Mutating a minibinder against carbon monoxide dehydrogenase subunit G

Our target is carbon monoxide dehydrogenase subunit G from Pseudomonadota.

Target sequence: MELSDEIRISAPKDVVYAALNNPEVLQKCIPGCEELIKHSDAELEAKVVLKVGPVKARFNGDVQLDTAGAPDQFSLTGKGNGGAAGHAKGGADVTLTADGDETILRYEAKAQIGGKLAQLGSRLIQSTAKKLAAKFFKSFADVMAEDGVA

Starting binder: SPLRRFRRKLIPVMEKTVKKLKDAYKNKPLTKEQREYVKNSIKSMKRWIRDYREDKEVDDDDVAFVIAFGPVMYLGDKELLDELQEIIRNN

Predicted starting complex, target first:
């Protein structure tokens, strides 16, 4: 599974970068995120519930951040475990470019999906992932526009 | 309306999904977790069929996900996935 997109955010680059590294902002923006714990500057742990009607799939995730390119880019790698539903492993590269008082965010994400989820086929998996990413960035853009500081 | 026509074309696929899930629940060696998913999927699908017929609001993406998810989780049955994709492509 691969996703990429470009999003314009109505906030300066350094504000956007700080918000993307703020666990409170991330927890608000990640769909179904019940818990997001920052163990260190580079390590996060998440609990997410994917809900489709009364069907619930609980995922536990570990994420490693690479901020060597701050504040212009960061990368993440991670894995998620959803029990009988399956598992995922992958990462994302995020690049921020200033455009006046706004920021252009580009991301490229790749993931390997295993277990029963992989049997849904790449089309449904990619469609679902796009929907989740769109929800995240919609929420993130709203947080950035609300008062310029998350 | 185009949305109502789409949903009416989807109902037969949803009914097939319920039938296949019931058959698997009865006749397949499912784990406890698989049985739970199958039961919940049957329950949701029956509710959504009723809601569609009553023109109530339903998240169509959720319906599509459950049509594909249930059979894949217990049988690897691609027939319903192919029918779903045909309806989506033609609407």
């Amino acid at each position: 599974m691969e996703l990429s997109d470009e999003i314009r955010i109505s906030a300066p680059k350094d504000v956007v970068y700080a918000a993307l590294n703020n666990p409170e902002v991330l927890q608000k923006c990640i769909p179904g995120c019940e818990e997001l714990i920052k163990h260190s500057d580079a390590e996060l742990e998440a609990k997410v519930v994917l809900k489709v009607g009364p069907v619930k799939a609980r995922f536990n995730g570990d994420v490693q951040l690479d901020t060597a390119g701050a504040p212009d880019q960061f990368s993440l790698t991670g894995k998620g475990n959803g029990g009988a539903a399956g598992h995922a492993k992958g990462g994302a590269d995020v690049t921020l470019t200033a455009d006046g008082d706004e920021t252009i965010l580009r991301y490229e994400a790749k993931a390997q999906i295993g277990g029963k989820l992989a049997q849904l086929g790449s089309r449904l998996i990619q469609s679902t992932a796009k929907k989740l990413a769109a929800k995240f960035f919609k929420s993130f853009a709203d947080v950035m526009a609300e008062d310029g500081v998350a | 309306s185009p949305l109502r026509r789409f949903r009416r074309k989807l109902i037969p696929v949803m009914e097939k999904t319920v039938k296949k899930l019931k058959d698997a629940y009865k006749n397949k060696p499912l784990t406890k977790e698989q049985r739970e998913y199958v039961k919940n999927s049957i329950k949701s699908m029956k509710r959504w069929i009723r809601d569609y017929r009553e023109d109530k609001e339903v998240d169509d993406d959720d319906v599509a996900f459950v049509i594909a998810f249930g059979p894949v989780m217990y049988l690897g049955d691609k027939e319903l996935l192919d029918e779903l994709q045909e309806i989506i492509r033609n609407n």

Every verdict on binding here, like every structure, comes from a prediction rather than a measurement.

We begin with two binder mutations, D62I and F69V, which on this prediction would make binding weaker. Both sit on helix 3, where one removes a negative charge and the other an aromatic ring. Neither design can be placed reliably on the target, so contacts cannot explain the difference. The starting design remains the running best.

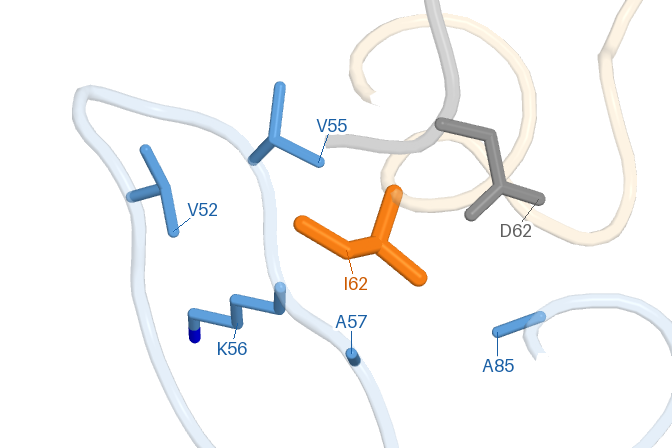
D62I near target Val52, Val55, Lys56, Ala57 and Ala85, with the old binder overlaid on the new pose, the old side chain gray, the new one orange and target residues blue. The close-ups each come from a single predicted structure, whose polar contacts are dashed; the discussion ignores those that don't recur across predictions.

In the presence of Y37I, on helix 2, predicted binding appears greatly enhanced. The binder now takes up a defined position, with its Ile37 against target Lys56. A compact, branched hydrocarbon may fit along the lysine's carbon chain better than tyrosine's long ring does. We carry Y37I forward.

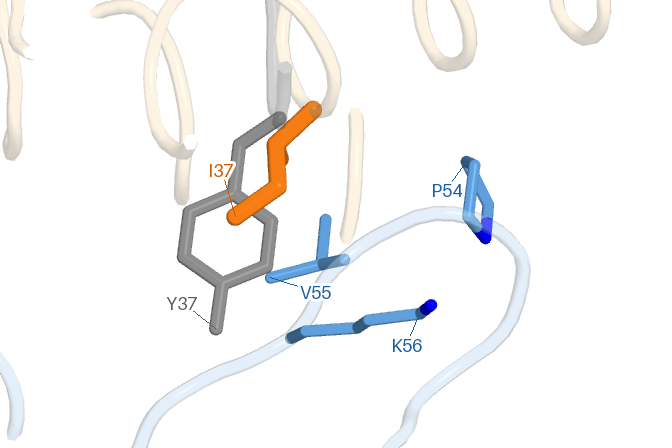
Y37I beside target Pro54, Val55 and Lys56, with the old binder overlaid on the new pose.

Next we assess N40Y, W48F and V66M, and predicted binding is far weaker than that of the running best. Binder Trp48 and Val66 had rested against Pro54 in a target loop, with Asn40 grazing it. Now there is no dependable binding arrangement. Reshaping the surface around that rigid proline may spoil the fit, though we cannot single out one mutation.

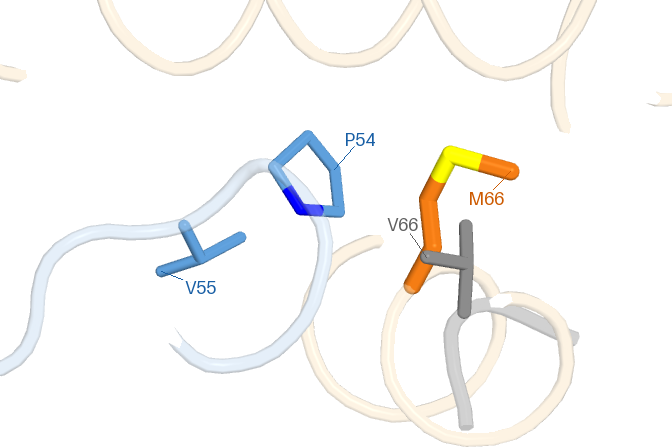
V66M beside target Pro54 and Val55.

Carrying A24V and A64M, the binder forms a weaker predicted interaction than the running best. Position 24, on helix 1, has no lasting target contact either way. On helix 3, Met64 presses against target Leu124, which alanine only brushed. Elsewhere, however, binder Glu33, Ile37 and Met73 lose their contacts with target Arg58, Lys56 and Ala85, respectively. Those losses may outweigh the local gain.

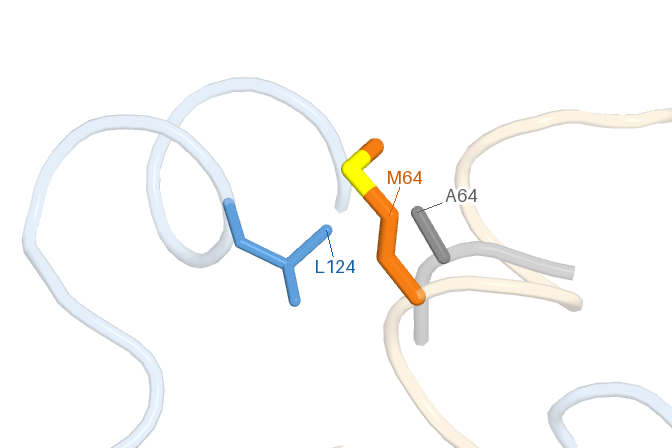
A64M beside target Leu124.

As for K26E, the binder is predicted to bind about as well as before. This charge reversal on helix 1 lies outside the interface. Some contacts shift elsewhere: binder Ile37 and Val72 gain hydrophobic packing, while Asp61 gives up its polar bonds to target Ser127 and Lys131, and binder Met73 leaves target Ala84. The changes seem to balance, and we keep Lys26.

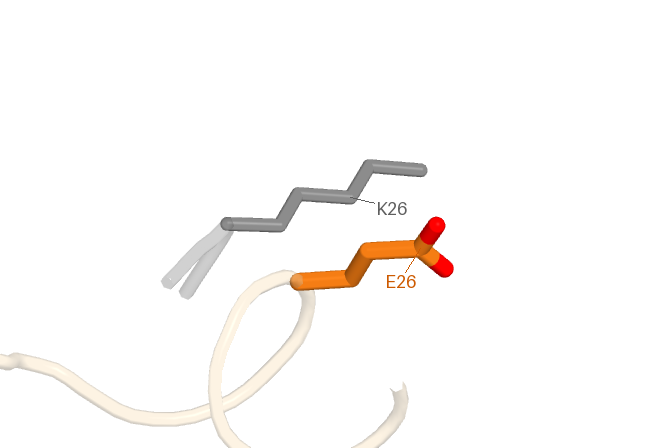
K26E, with no target residue near enough to draw.

Once D59N is introduced, the design becomes a weaker binder in the model. Asp59, in a binder loop, had formed a salt bridge with target Lys131, which asparagine hardly contacts. Since the two side chains are almost the same size, the missing charge is the likely cause, although binder Leu81 also slips off target Leu120.

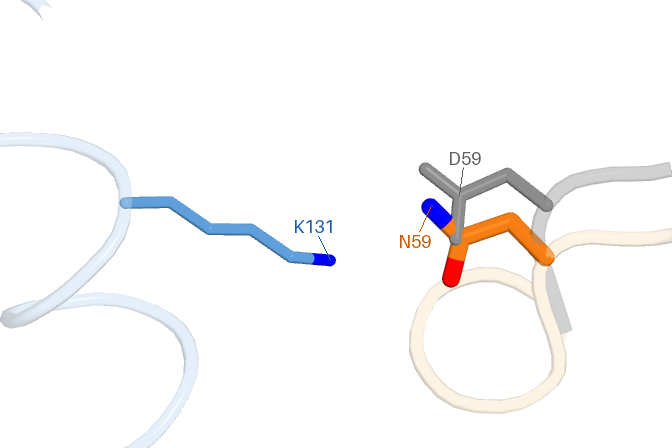
D59N beside target Lys131.

On the next prediction, D61N, A64G and K78A would make binding far weaker. Binder Asp61 had made a hydrogen bond to target Ser127 and a salt bridge to Lys131, while the other two positions only skimmed the target. The variant has no reliable placement. Losing the acid may matter, and glycine may loosen helix 3, but this round cannot separate the effects.

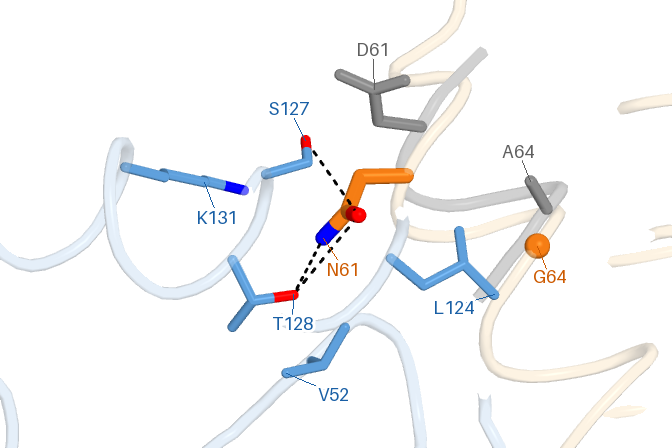
D61N and A64G among target Val52, Leu124, Ser127, Thr128 and Lys131.

With E33S present, modelled binding appears diminished. Glu33, on binder helix 2, had a salt bridge with target Arg58, whereas the short, neutral serine finds no steady partner. Other contacts come and go, but the simplest reading is that this position benefits from an acid long enough to reach the arginine.

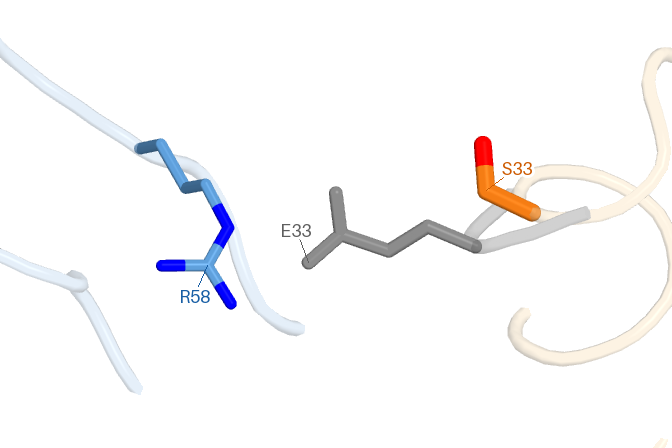
E33S beside target Arg58.

We now assess the A64I and M73K variant, whose predicted binding is far weaker than that of the running best. Binder Met73 had nestled against target Ala84, Ala85 and Lys116, with a backbone hydrogen bond to that lysine, and binder Ala64 had grazed target Leu124. The model can no longer position the binder with confidence. A positive charge probably sits poorly among two alanines and another lysine, though the bulkier Ile64 may contribute.

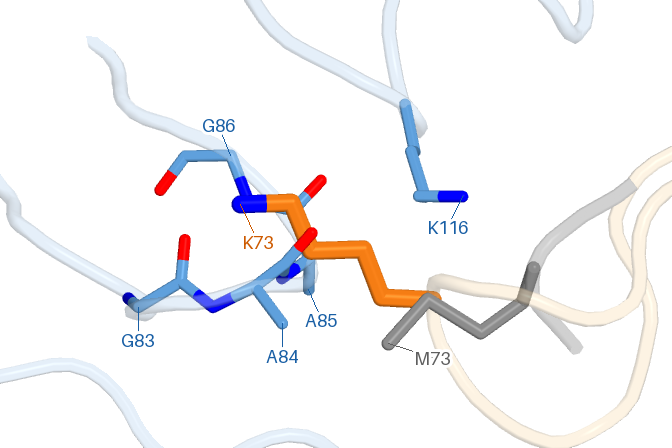
M73K near target Gly83, Ala84, Ala85, Gly86 and Lys116, with the variant overlaid on the earlier design's pose.

Carrying I37W, D62I and F69V, the binder is predicted to interact far more weakly than the running best. At position 37, contact moves from target Lys56 to Pro54. Binder position 62 trades a salt bridge with target Lys131 for packing against Val52. And where binder Phe69 lay against target Val55 and Leu117, the smaller valine only brushes Ala85, Leu117 and Leu120. That may leave a hydrophobic gap, but any of the three mutations could be responsible.

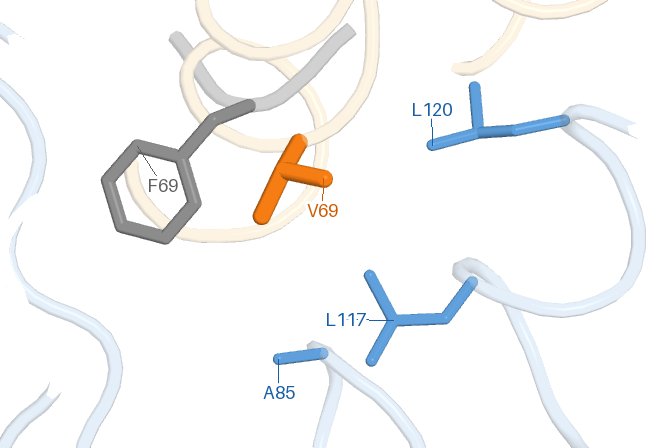
F69V near target Ala85, Leu117 and Leu120, with the old binder overlaid on the new pose.

As for A64M, F65M and I88D, the binder ends up binding worse in the prediction. Its Met64 meets target Leu124, its position 65 exchanges target Val55 for Leu124, and its Asp88 adds a salt bridge to target Arg123. Meanwhile, binder Asp62 loses its salt bridge, and Phe69 and Leu81 each lose a target leucine. The new contacts apparently fail to compensate. The running best still carries Y37I alone.

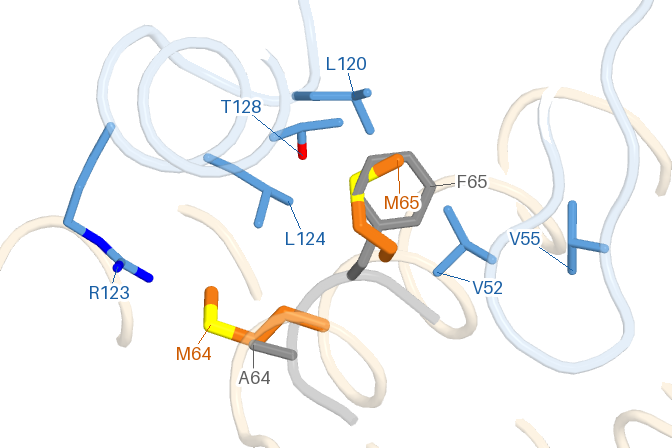
F65M and A64M among target Val52, Val55, Leu120, Arg123, Leu124 and Thr128.

Once N40M, A68V and L81Y are introduced, the design is expected to be a weaker binder. Position 40 stays at the fringe of target Pro54, and binder Val68 makes fuller contact with target Leu120. On helix 4, position 81 leaves that leucine for target Gln119, where the tyrosine hydrogen bonds to the backbone. Binder Ile37 and Phe69 also lose contacts, so disturbed packing may cost more than the new bonds provide.

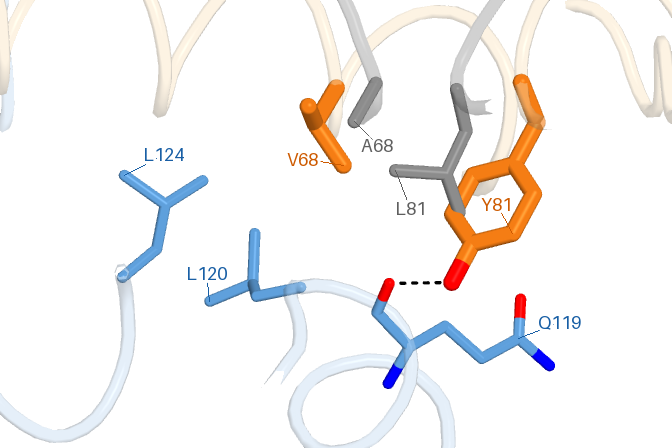
L81Y and A68V near target Gln119, Leu120 and Leu124, with the old binder overlaid on the new pose.

On this round's prediction, N40D, Q85H and I88L would make binding stronger. On binder helix 4, Gln85 had no stable partner, but His85 hydrogen bonds to the backbone of target Leu120. Binder Leu88 keeps isoleucine's contact with target Arg123, adds a backbone hydrogen bond to it, and reaches Leu124. Position 40 still only grazes target Pro54. A closer fit of helix 4 is a plausible explanation, although no mutation is tested alone. All three join the running best.

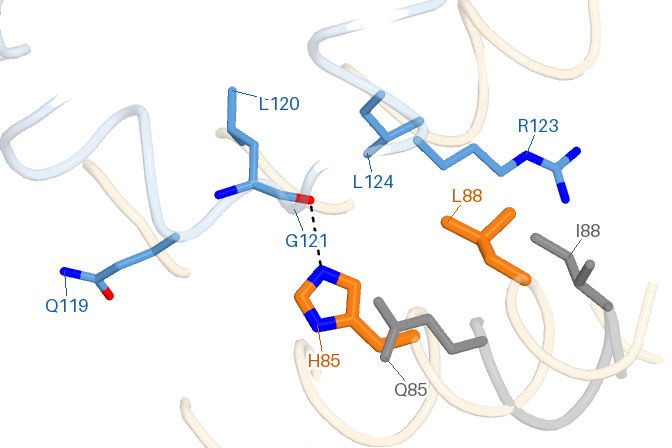
I88L and Q85H beside target Gln119, Leu120, Gly121, Arg123 and Leu124.

In the presence of S41A, computed binding appears diminished. Ser41, on binder helix 2, had lightly touched target Pro54 and Val55, and alanine brushes only the proline. Binder Asp62 and Val66 also lose contact with target Val52 and Val55, respectively. The hydroxyl may help seat this region, though its own faint contacts explain little. We keep the serine.

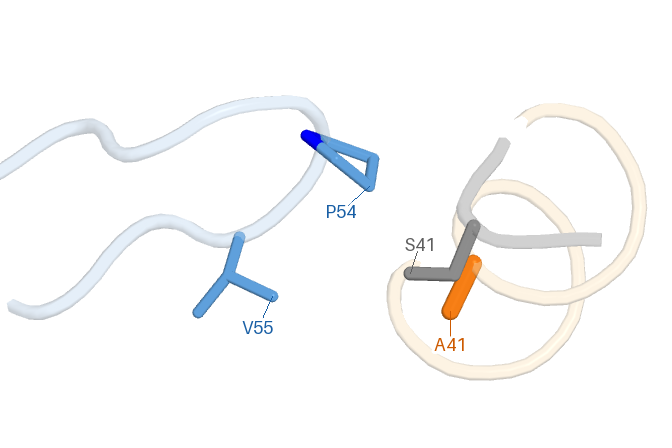
S41A beside target Pro54 and Val55.

We turn to the V18I and D62E variant, and its predicted binding is stronger than that of the running best. Position 18, on helix 1, stays out of the interface. Binder Asp62 had contacted target Val52 and formed a salt bridge with Lys131, whereas the longer glutamate lies against target Gly53. These contacts do not clearly explain the gain, which might come from the fit at that loop or from packing within the binder. Both mutations are carried forward.

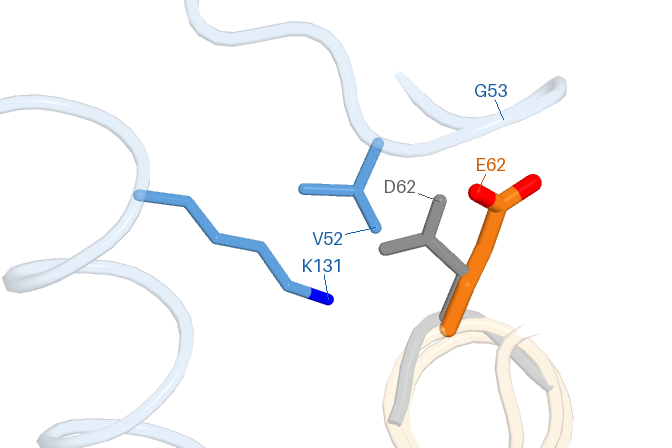
D62E near target Val52, Gly53 and Lys131.

That gives us the best design overall, carrying V18I, Y37I, N40D, D62E, Q85H and I88L. Its interface is modelled with confidence, and it is predicted to bind far better than the start.

Final binder: SPLRRFRRKLIPVMEKTIKKLKDAYKNKPLTKEQREIVKDSIKSMKRWIRDYREDKEVDDDEVAFVIAFGPVMYLGDKELLDELHEILRNN

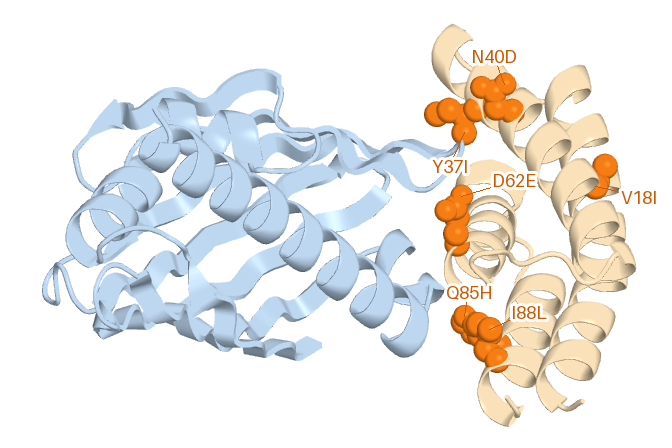
The final complex, with the target pale blue, the binder pale orange and side chains that differ from the start as orange spheres.

So what does this target want? The predictions favor a hydrophobic face on binder helix 3. Phe65, Val66 and Phe69 cover the target's Val52, Pro54 and Val55, while binder Val72 and Met73 between them meet target Ala85, Lys116, Gln119 and Leu120. On helix 2, they favor the compact Ile37 against target Val55 and Lys56, and serine over alanine at 41. On helix 4, they favor leucines at 81 and 88, with His85 bonding to the target's backbone. They also favor acids facing the target's basic residues, most clearly binder Glu33 opposite Arg58 and binder Asp59 opposite Lys131.

The predictions argue against neutralizing those two acids or placing a large aromatic at binder position 37. More tentatively, since these mutations came in groups, they discourage a lysine at 73, replacing Ala64 or either interface phenylalanine, and reshaping the surface around target Pro54 at several points at once. Across these rounds, they favor a binder that keeps both its hydrophobic packing and its flanking salt bridges.